User: The target is a four helix bundle protein from Bacteroidota.

Target sequence: MKMSNADFNEQLRRRTKDFALKVIFLSNDLPRIESAKILARQLVRSATSVAANFRSACRGRSKAEFFSKICIVVEEADETQFWLEMLQDSNIVTDERISQLHNEISQILAITTTIKHKIQSQQ

Starting antibody Fv, with heavy and light chains each numbered sequentially: VH: QVQLQQSGTELMRPGASVKISCKAFGYNFDFYLLNWMKQRPGQGLDWIGYIYPYDELKTNNRKFKGKATLTVDRSSSTAYMELSSLTSEDSAVYYCARRAEINSGFLYWGQGTLVTVSA VL: DIVLTQSPTYLAVSLGQRATISCRASESLSSNDFNLLHWYQQKPGQPPKLLIYRASNLASGIPARFSGSGSRTDFTLTINPVETDDVATYYCQQNKNKPFTFGSGTKLEIK

Predicted structure:
């Protein structure tokens, strides 16, 4: 079944918010060591920025404004993916939540990159 | 004042199933993995698995795959463990427990639920 | 699976003396400079009580006469001085690799 653009954007808006919440929850469970605290700050900032900027993109009034926000979403999603990799590769987080979040942000990155390129090809 | 309160003693027959509850108080149930352990009389503990209440992400010890099923009810802050196809080897005290944080030990424990399986 | 071998199985110590309990892991418990080995006290009819986490950190509310040391594969719980309240079974536990595993226990008695 094909979804409308409005339905797709609404689902992705909810999906990015849900992702940001899971990041916040994981950050509250991290060990009380300096490296974990520093990585958590970076991760939470970028993850919430993904959700906030996608929400903002959906409220833009022009194609140029929407494109500008989507570029930010792609950049912040890529950065979020990197911070999750840092937590995983450093063995600060070893449970399945880290791979779950990494998979989710990878999908969000792929989707938003596709949206960005689609707009670019129409120019 | 984190507290985990478990359901009471279960007297069961072989082949039956039993569902044990663990109600959480004093913390955000969604934030933390909830673990389950088995302890047979006079023996050490076996880790059964854990569940992430927010979305039911879970991992079981292979030893208990097919034996123990972990679920949650987020609205009541309650975790459940169902034991199927009970045998005398399932007679034990079962604990729910939570770590203080990732990479720490289990700081918070339920009081334990005794399950006895006899013909 | 990581096997934790505790010794001794039984330990009798005079009041006021030092008790030493060993835990050896079948593989290193080191992860990002953490040693993911924890110690518990368990009395009959009660759940385990966390004493020491990450090899050497004293859990909240635990008396300073409990201490932990060691790294990688060899770990020690020390109780000094031993008091009557310390009669219990002691377990080590690792959570570096799933499945998480416990030692077989050490029963401490006062002689």
């Amino acid at each position: 079944m094909k979804m409308s653009n409005a339905d797709f954007n609404e689902q992705l808006r909810r999906r990015t918010k849900d992702f940001a919440l899971k990041v916040i929850f994981l950050s509250n469970d991290l060990p009380r060591i300096e490296s974990a605290k520093i990585l958590a700050r970076q991760l939470v900032r970028s993850a919430t920025s993904v959700a906030a900027n996608f929400r903002s993109a959906c409220r833009g009034r022009s194609k140029a404004e929407f494109f500008s926000k989507i570029c930010i979403v792609v950049e912040e999603a890529d950065e979020t993916q990197f911070w999750l990799e840092m937590l995983q590769d450093s063995n600060i987080v070893t449970d399945e939540r880290i791979s779950q979040l990494h998979n989710e942000i990878s999908q969000i990155l792929a989707i938003t990159t596709t949206i960005k390129h689609k707009i670019q090809s129409q120019q | 004042q984190v507290q985990l309160q478990q359901s009471g003693t279960e007297l069961m027959r072989p082949g039956a199933s039993v569902k044990i509850s663990c109600k959480a108080f004093g913390y955000n149930f969604d934030f933390y993995l909830l673990n389950w352990m088995k302890q047979r009389p006079g023996q050490g503990l076996d880790w059964i698995g854990y569940i992430y209440p927010y979305d039911e992400l879970k991992t079981n010890n292979r030893k208990f795959k097919g034996k123990a099923t972990l679920t949650v009810d987020r609205s009541s802050s309650t975790a459940y463990m169902e034991l199927s196809s009970l045998t005398s080897e399932d007679s034990a005290v079962y604990y729910c427990a939570r770590r203080a944080e990732i990479n720490s030990g289990f700081l918070y424990w339920g009081q334990g639920t005794l399950v006895t399986v006899s013909a | 699976d990581i096997v934790l071998t505790q010794s001794p199985t039984y330990l009798a110590v005079s009041l006021g003396q030092r008790a030493t309990i060993s835990c050896r892991a079948s593989e290193s418990l080191s992860s990002n400079d953490f040693n993911l080995l924890h110690w518990y006290q368990q009395k009959p009819g009660q759940p385990p009580k966390l004493l020491i986490y990450r090899a050497s950190n004293l859990a909240s509310g635990i008396p300073a006469r409990f201490s932990g040391s060691g790294s990688r594969t060899d770990f020690t719980l020390t109780i000094n001085p031993v008091e009557t309240d310390d009669v219990a079974t002691y377990y080590c536990q690792q959570n570096k690799n799933k499945p998480f595993t416990f030692g077989s226990g050490t029963k401490l008695e006062i002689k």

All structures and outcomes here are computed predictions, judged at the binding interface rather than measured.

The first trial is light N95D, at a CDR-L3 residue with no steady target contact. True or false: it would boost predicted affinity.

Model: True, predicted affinity goes up. Light D95 makes no steady contact either. Elsewhere, heavy Y50 shifts to pack on target D95 and hydrogen-bond to the target E96 backbone, so any benefit is probably indirect. This variant becomes the parent, the design that further edits build on.

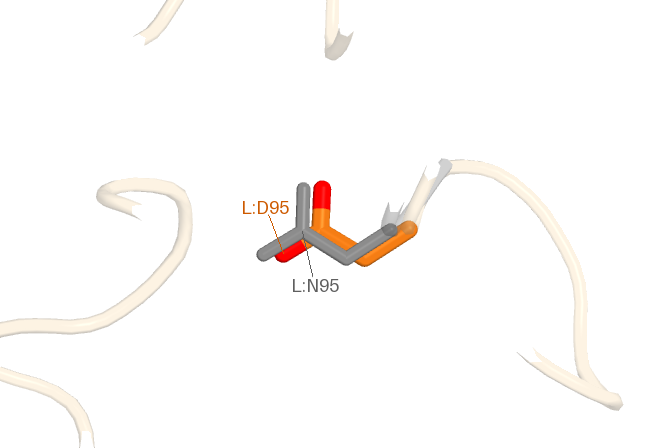
Light N95D, with no target residue close enough to draw; close-ups show old side chains gray, new ones orange and target residues blue. Dashes in these pictures mark polar contacts in a single prediction; some don't hold up in repeat predictions, and the text doesn't count them.

User: Heavy T59, in CDR-H2, packs on target E96 and hydrogen-bonds to it. Give a verdict on T59D: tighter, looser, or the same predicted binding?

Model: About the same predicted binding, so the parent stays. The aspartate keeps the packing but trades the hydrogen bond for a like-charge pairing. A new hydrogen bond from light S31 to target N91 may compensate.

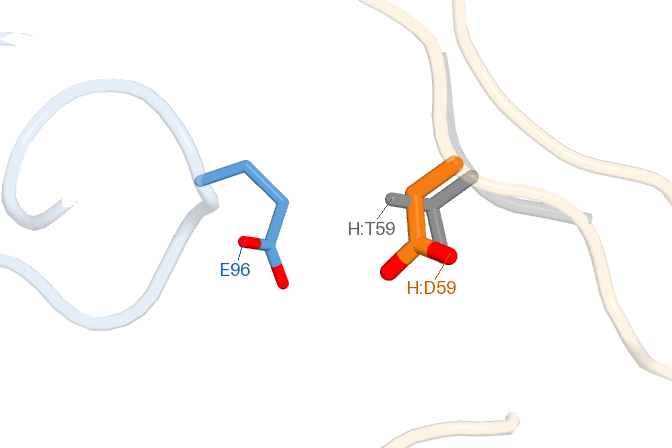
Heavy T59D beside target E96.

User: Heavy Y52 packs on target R97, while heavy Y54 hydrogen-bonds to target D18 and rests on D18, K22 and F25. What are Y52S and Y54R together likely to do to binding?

Model: Likely diminish it greatly, and the prediction finds no reliable pose. Losing both rings probably strips CDR-H2 of broad packing surfaces, though neither edit can be blamed alone. The parent stays.

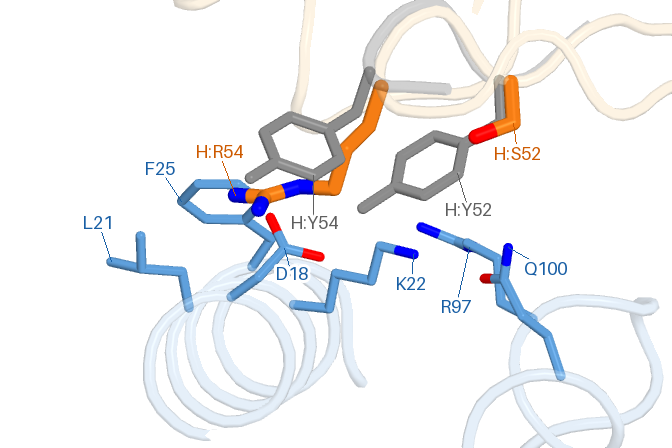
Heavy Y52S and Y54R laid onto the parent's pose, with target D18, L21, K22, F25, R97 and Q100.

User: Heavy Y50, in CDR-H2, packs on target D95 and hydrogen-bonds to target E96's side chain and backbone. Is Y50K a predicted upgrade or downgrade?

Model: A large predicted downgrade, so it is dropped. Lysine forms a salt bridge with target E96, but the tyrosine's contacts go, and heavy L33 also leaves target D95. Complementary charge apparently cannot replace the ring's fit.

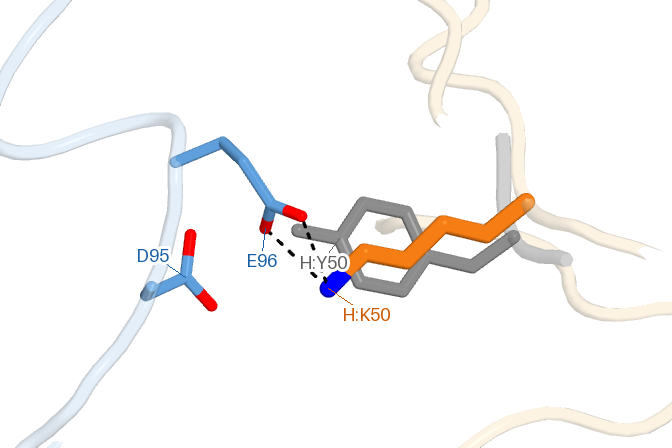
Heavy Y50K with target D95 and E96.

User: Heavy F31, in CDR-H1, lies against target F25, and heavy L57, in CDR-H2, against target E96, R97 and Q100. True or false: F31H with L57Y would raise predicted affinity.

Model: False; predicted affinity goes down, and the parent stays. Histidine still meets target F25. Tyrosine hydrogen-bonds to target E96 but loses R97, while heavy L33 and Y50 leave target D95. The bulkier ring may unsettle this patch, though the edits are not separated.

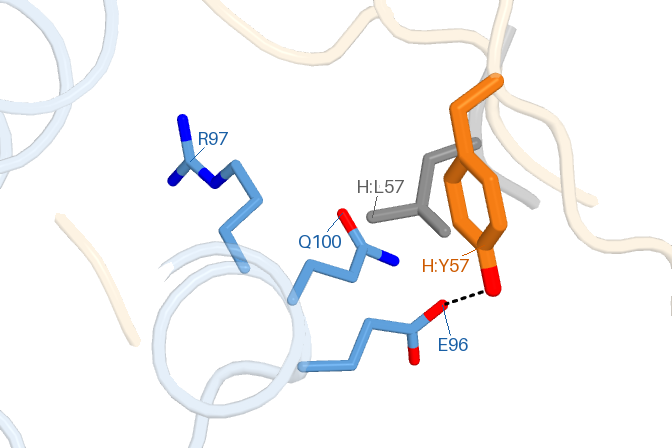
Heavy L57Y with target E96, R97 and Q100.

User: Heavy Y54W and T59L change the tyrosine on target D18, K22 and F25 and the threonine bonded to target E96. Tighter, looser, or the same in the model?

Model: Much looser in the model, with no dependable pose, so both are discarded. Each edit removes a hydroxyl that bonded to a target acid and adds bulk. Either change could be responsible.

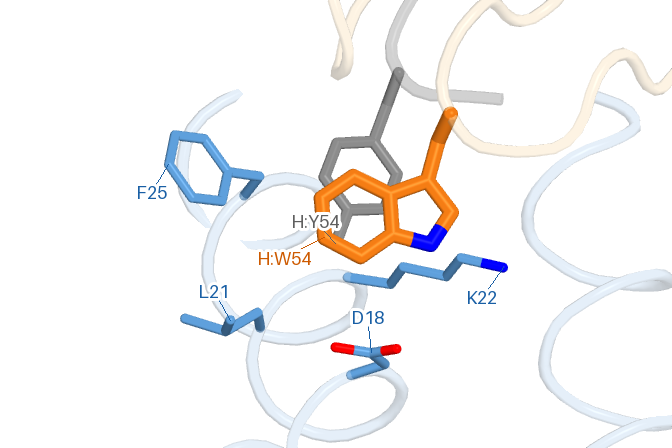
Heavy Y54W with target D18, L21, K22 and F25.

User: Heavy Y32, in CDR-H1, packs on target D29. What is Y32I likely to do to binding?

Model: Likely next to nothing, so the parent stays. Isoleucine only grazes target D29, but heavy N28 and F31 pick up packing on target F25 and K22, respectively. The loop seems able to compensate.

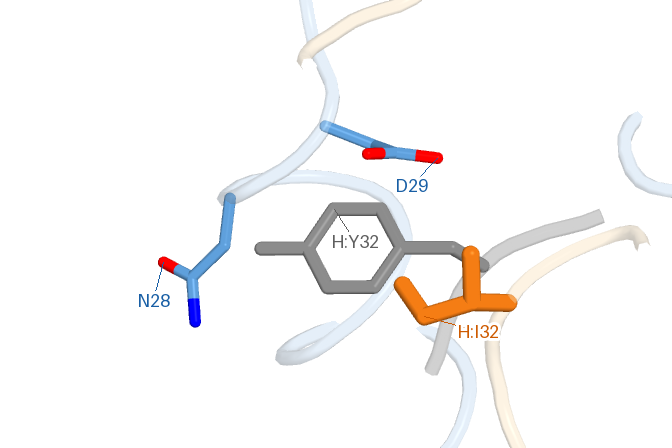
Heavy Y32I with target N28 and D29.

User: Heavy A100, in CDR-H3, just brushes target D29, and light F34, in CDR-L1, packs on target P31 and I33. Is heavy A100G with light F34Y a predicted upgrade or downgrade?

Model: Neither; a sideways move in the prediction, and not kept. Glycine remains marginal, and tyrosine holds target I33 but loses P31. New CDR-H1 packing on the target's K22 and F25 may offset losses in CDR-H2.

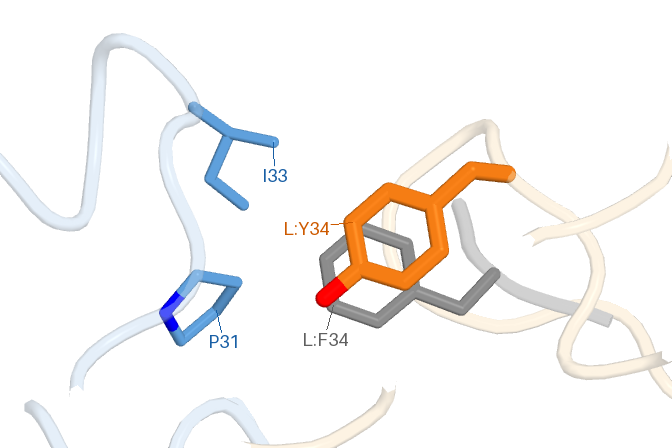
Light F34Y with target P31 and I33.

User: Heavy I102, in CDR-H3, packs on target D29, P31 and V93, and shares a backbone-to-backbone hydrogen bond with D29. True or false: I102N would boost predicted affinity.

Model: False; predicted affinity falls sharply, and no convincing pose emerges. Asparagine is similar in size but polar, so it probably suits the greasy proline and valine poorly. The parent keeps isoleucine.

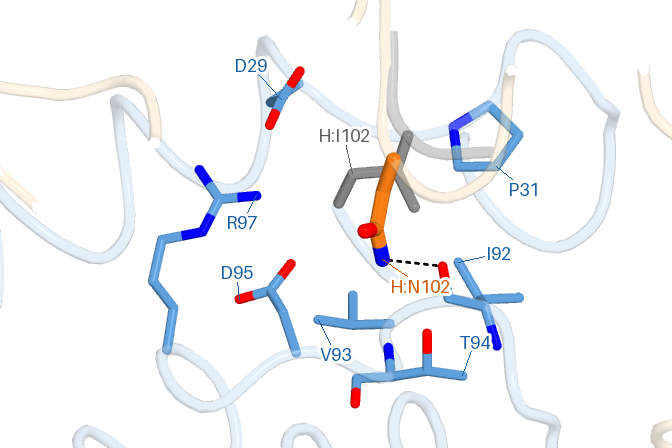
Heavy I102N with target D29, P31, I92, V93, T94, D95 and R97.

User: Heavy F31 rests on target F25, and light F34 on target P31 and I33. What is the predicted verdict on heavy F31H with light F34M: tighter, looser, or the same?

Model: Tighter, as predicted, and this becomes the parent. Both new residues keep the same partners. Flexible methionine may fit the nonpolar target loop better, but neither edit is tested alone, and F31H also appeared in a losing pair.

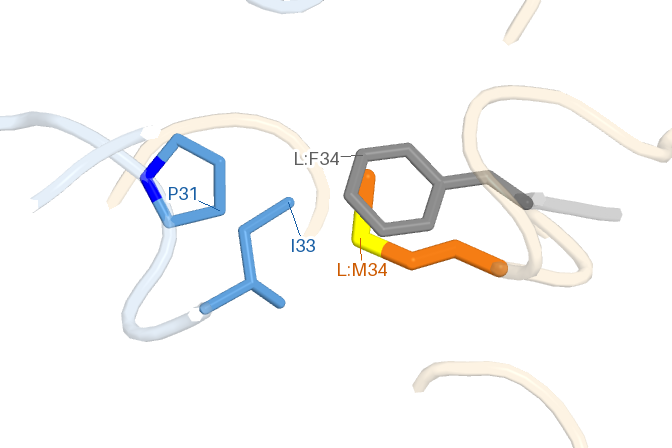
Light F34M with target P31 and I33.

User: Heavy D55, in CDR-H2, forms a salt bridge with target K22 and a hydrogen bond to target Q100. What is D55T likely to do to binding?

Model: Likely diminish it a great deal, so aspartate stays. Threonine touches both residues and keeps the hydrogen bond, but cannot make the salt bridge. That points to the negative charge as important, although heavy L57 and light N32 also lose contacts.

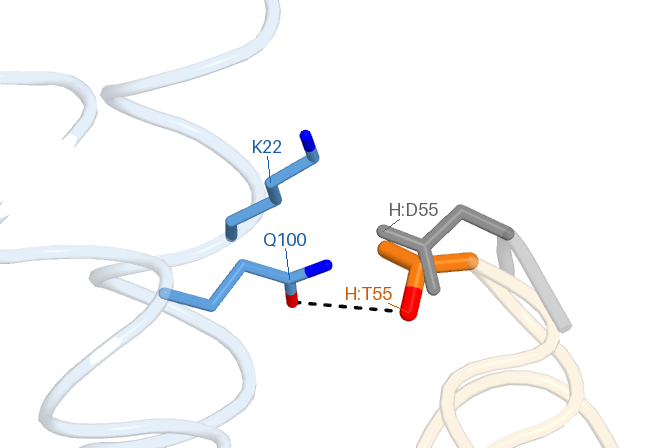
Heavy D55T with target K22 and Q100.

User: Heavy Y50 contacts target D95 and E96, and heavy D55 holds target K22 and Q100. Is Y50K with D55W a predicted upgrade or downgrade?

Model: A large predicted downgrade, without a trustworthy pose, and the parent stays. Y50K already fared badly alone, and tryptophan removes the charge facing target K22. Its own share of the damage is unknown.

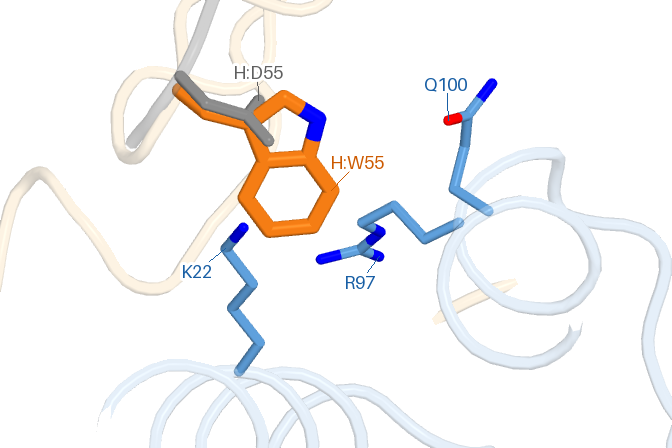
Heavy D55W with target K22, R97 and Q100.

User: Light N32, in CDR-L1, hydrogen-bonds to the backbone of target S90. True or false: N32H would improve predicted affinity.

Model: False; predicted affinity goes down, so asparagine stays. Histidine instead bonds to target S35 and packs on target I92. Meanwhile heavy L33 and Y50 lose target D95, and heavy I102 loses target P31, suggesting that the larger side chain shifts the fit.

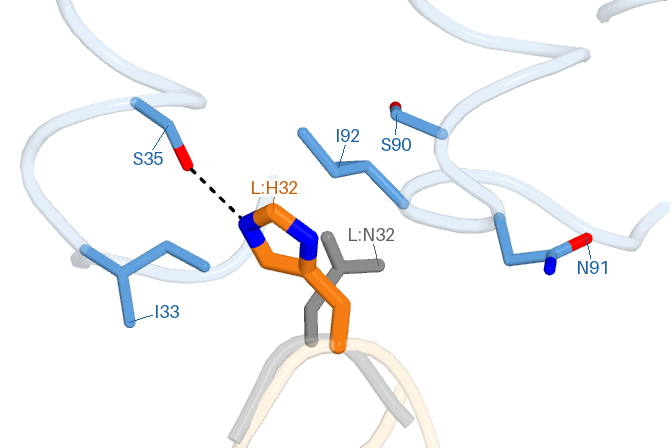
Light N32H with target I33, S35, S90, N91 and I92.

User: Heavy L57 packs on target E96, R97 and Q100, while light K96, in CDR-L3, only skims target T94. Would heavy L57I with light K96P be modelled as tighter, looser, or the same?

Model: Much looser as modelled, so neither is kept. Isoleucine has no steady target contact, and proline stays peripheral. Branching nearer the backbone may spoil the reach leucine had, but proline could also distort its loop.

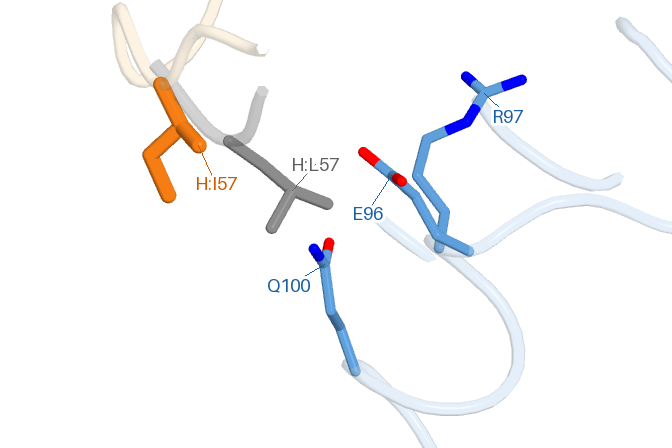
Heavy L57I with target E96, R97 and Q100.

User: Heavy Y54 covers target D18, K22 and F25, and heavy R99, in CDR-H3, sits near the like-charged target R97. What are Y54I and R99I together likely to do to binding?

Model: Likely diminish it, so the parent stays. Heavy I54 retains only target F25, and heavy I99 has no steady contact. Any relief from repulsion seems outweighed, perhaps by the lost tyrosine packing and hydrogen bond to target D18.

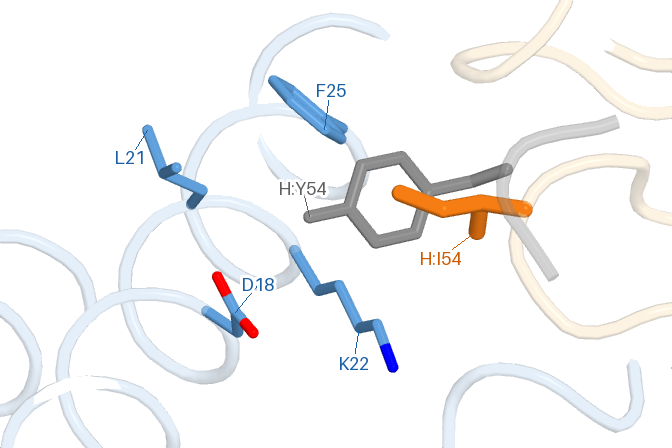
Heavy Y54I with target D18, L21, K22 and F25.

User: In CDR-H3, heavy E101 packs on target P31 and R32, forming both a salt bridge and a backbone hydrogen bond with R32. Heavy N103 hardly reaches target I92. Is E101R with N103G a predicted upgrade or downgrade?

Model: A predicted upgrade, and the new parent. Arginine gives up both bonds and sits near the like-charged target R32, yet extends its packing to target D29. Glycine has no steady contact, and light N32 gains packing on target I33. Broader packing or a freer loop might explain the gain, but neither edit is isolated.

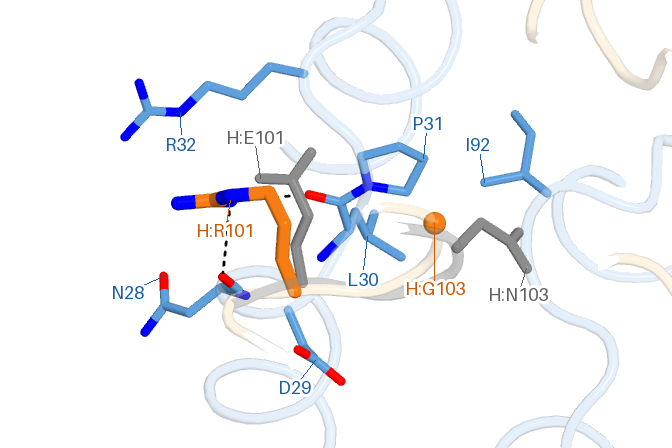
Heavy E101R and N103G with target N28, D29, L30, P31, R32 and I92.

User: Which design is best overall?

Model: This latest parent, with heavy F31H, E101R and N103G plus light F34M and N95D. It is predicted to bind far better than the start, with a confidently modelled interface.

Final sequence: VH: QVQLQQSGTELMRPGASVKISCKAFGYNFDHYLLNWMKQRPGQGLDWIGYIYPYDELKTNNRKFKGKATLTVDRSSSTAYMELSSLTSEDSAVYYCARRARIGSGFLYWGQGTLVTVSA VL: DIVLTQSPTYLAVSLGQRATISCRASESLSSNDMNLLHWYQQKPGQPPKLLIYRASNLASGIPARFSGSGSRTDFTLTINPVETDDVATYYCQQDKNKPFTFGSGTKLEIK

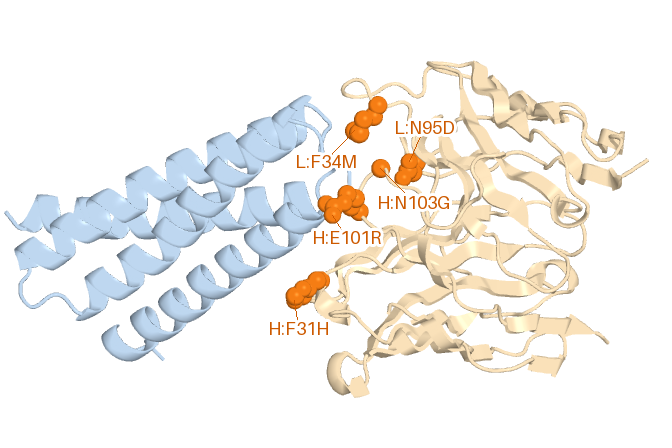
The final complex, with the target pale blue, the binder pale orange and side chains that differ from the start as orange spheres.

User: What does this target want from a binder?

Model: On the target's helices and adjoining loop, the predictions favor tyrosine at heavy 50 against target D95 and E96, and an acid at heavy 55 facing target K22. They also support keeping heavy Y52 on target R97, heavy Y54 across target D18, K22 and F25, and heavy L57 on target E96, R97 and Q100, though these three were changed only in pairs.

Around target P31, they favor hydrophobic side chains, with isoleucine at heavy 102 and methionine at light 34 in the best design. Nearby, a small polar light N32 suits the target S90 backbone. Heavy 32 and 59 show some tolerance.

The predictions argue against making heavy 102 polar, neutralizing heavy 55, putting histidine at light 32 or trading CDR-H2 tyrosines for charges. Charge alone is an unreliable guide: the best design keeps the salt bridge to target K22 but does without the one to target R32.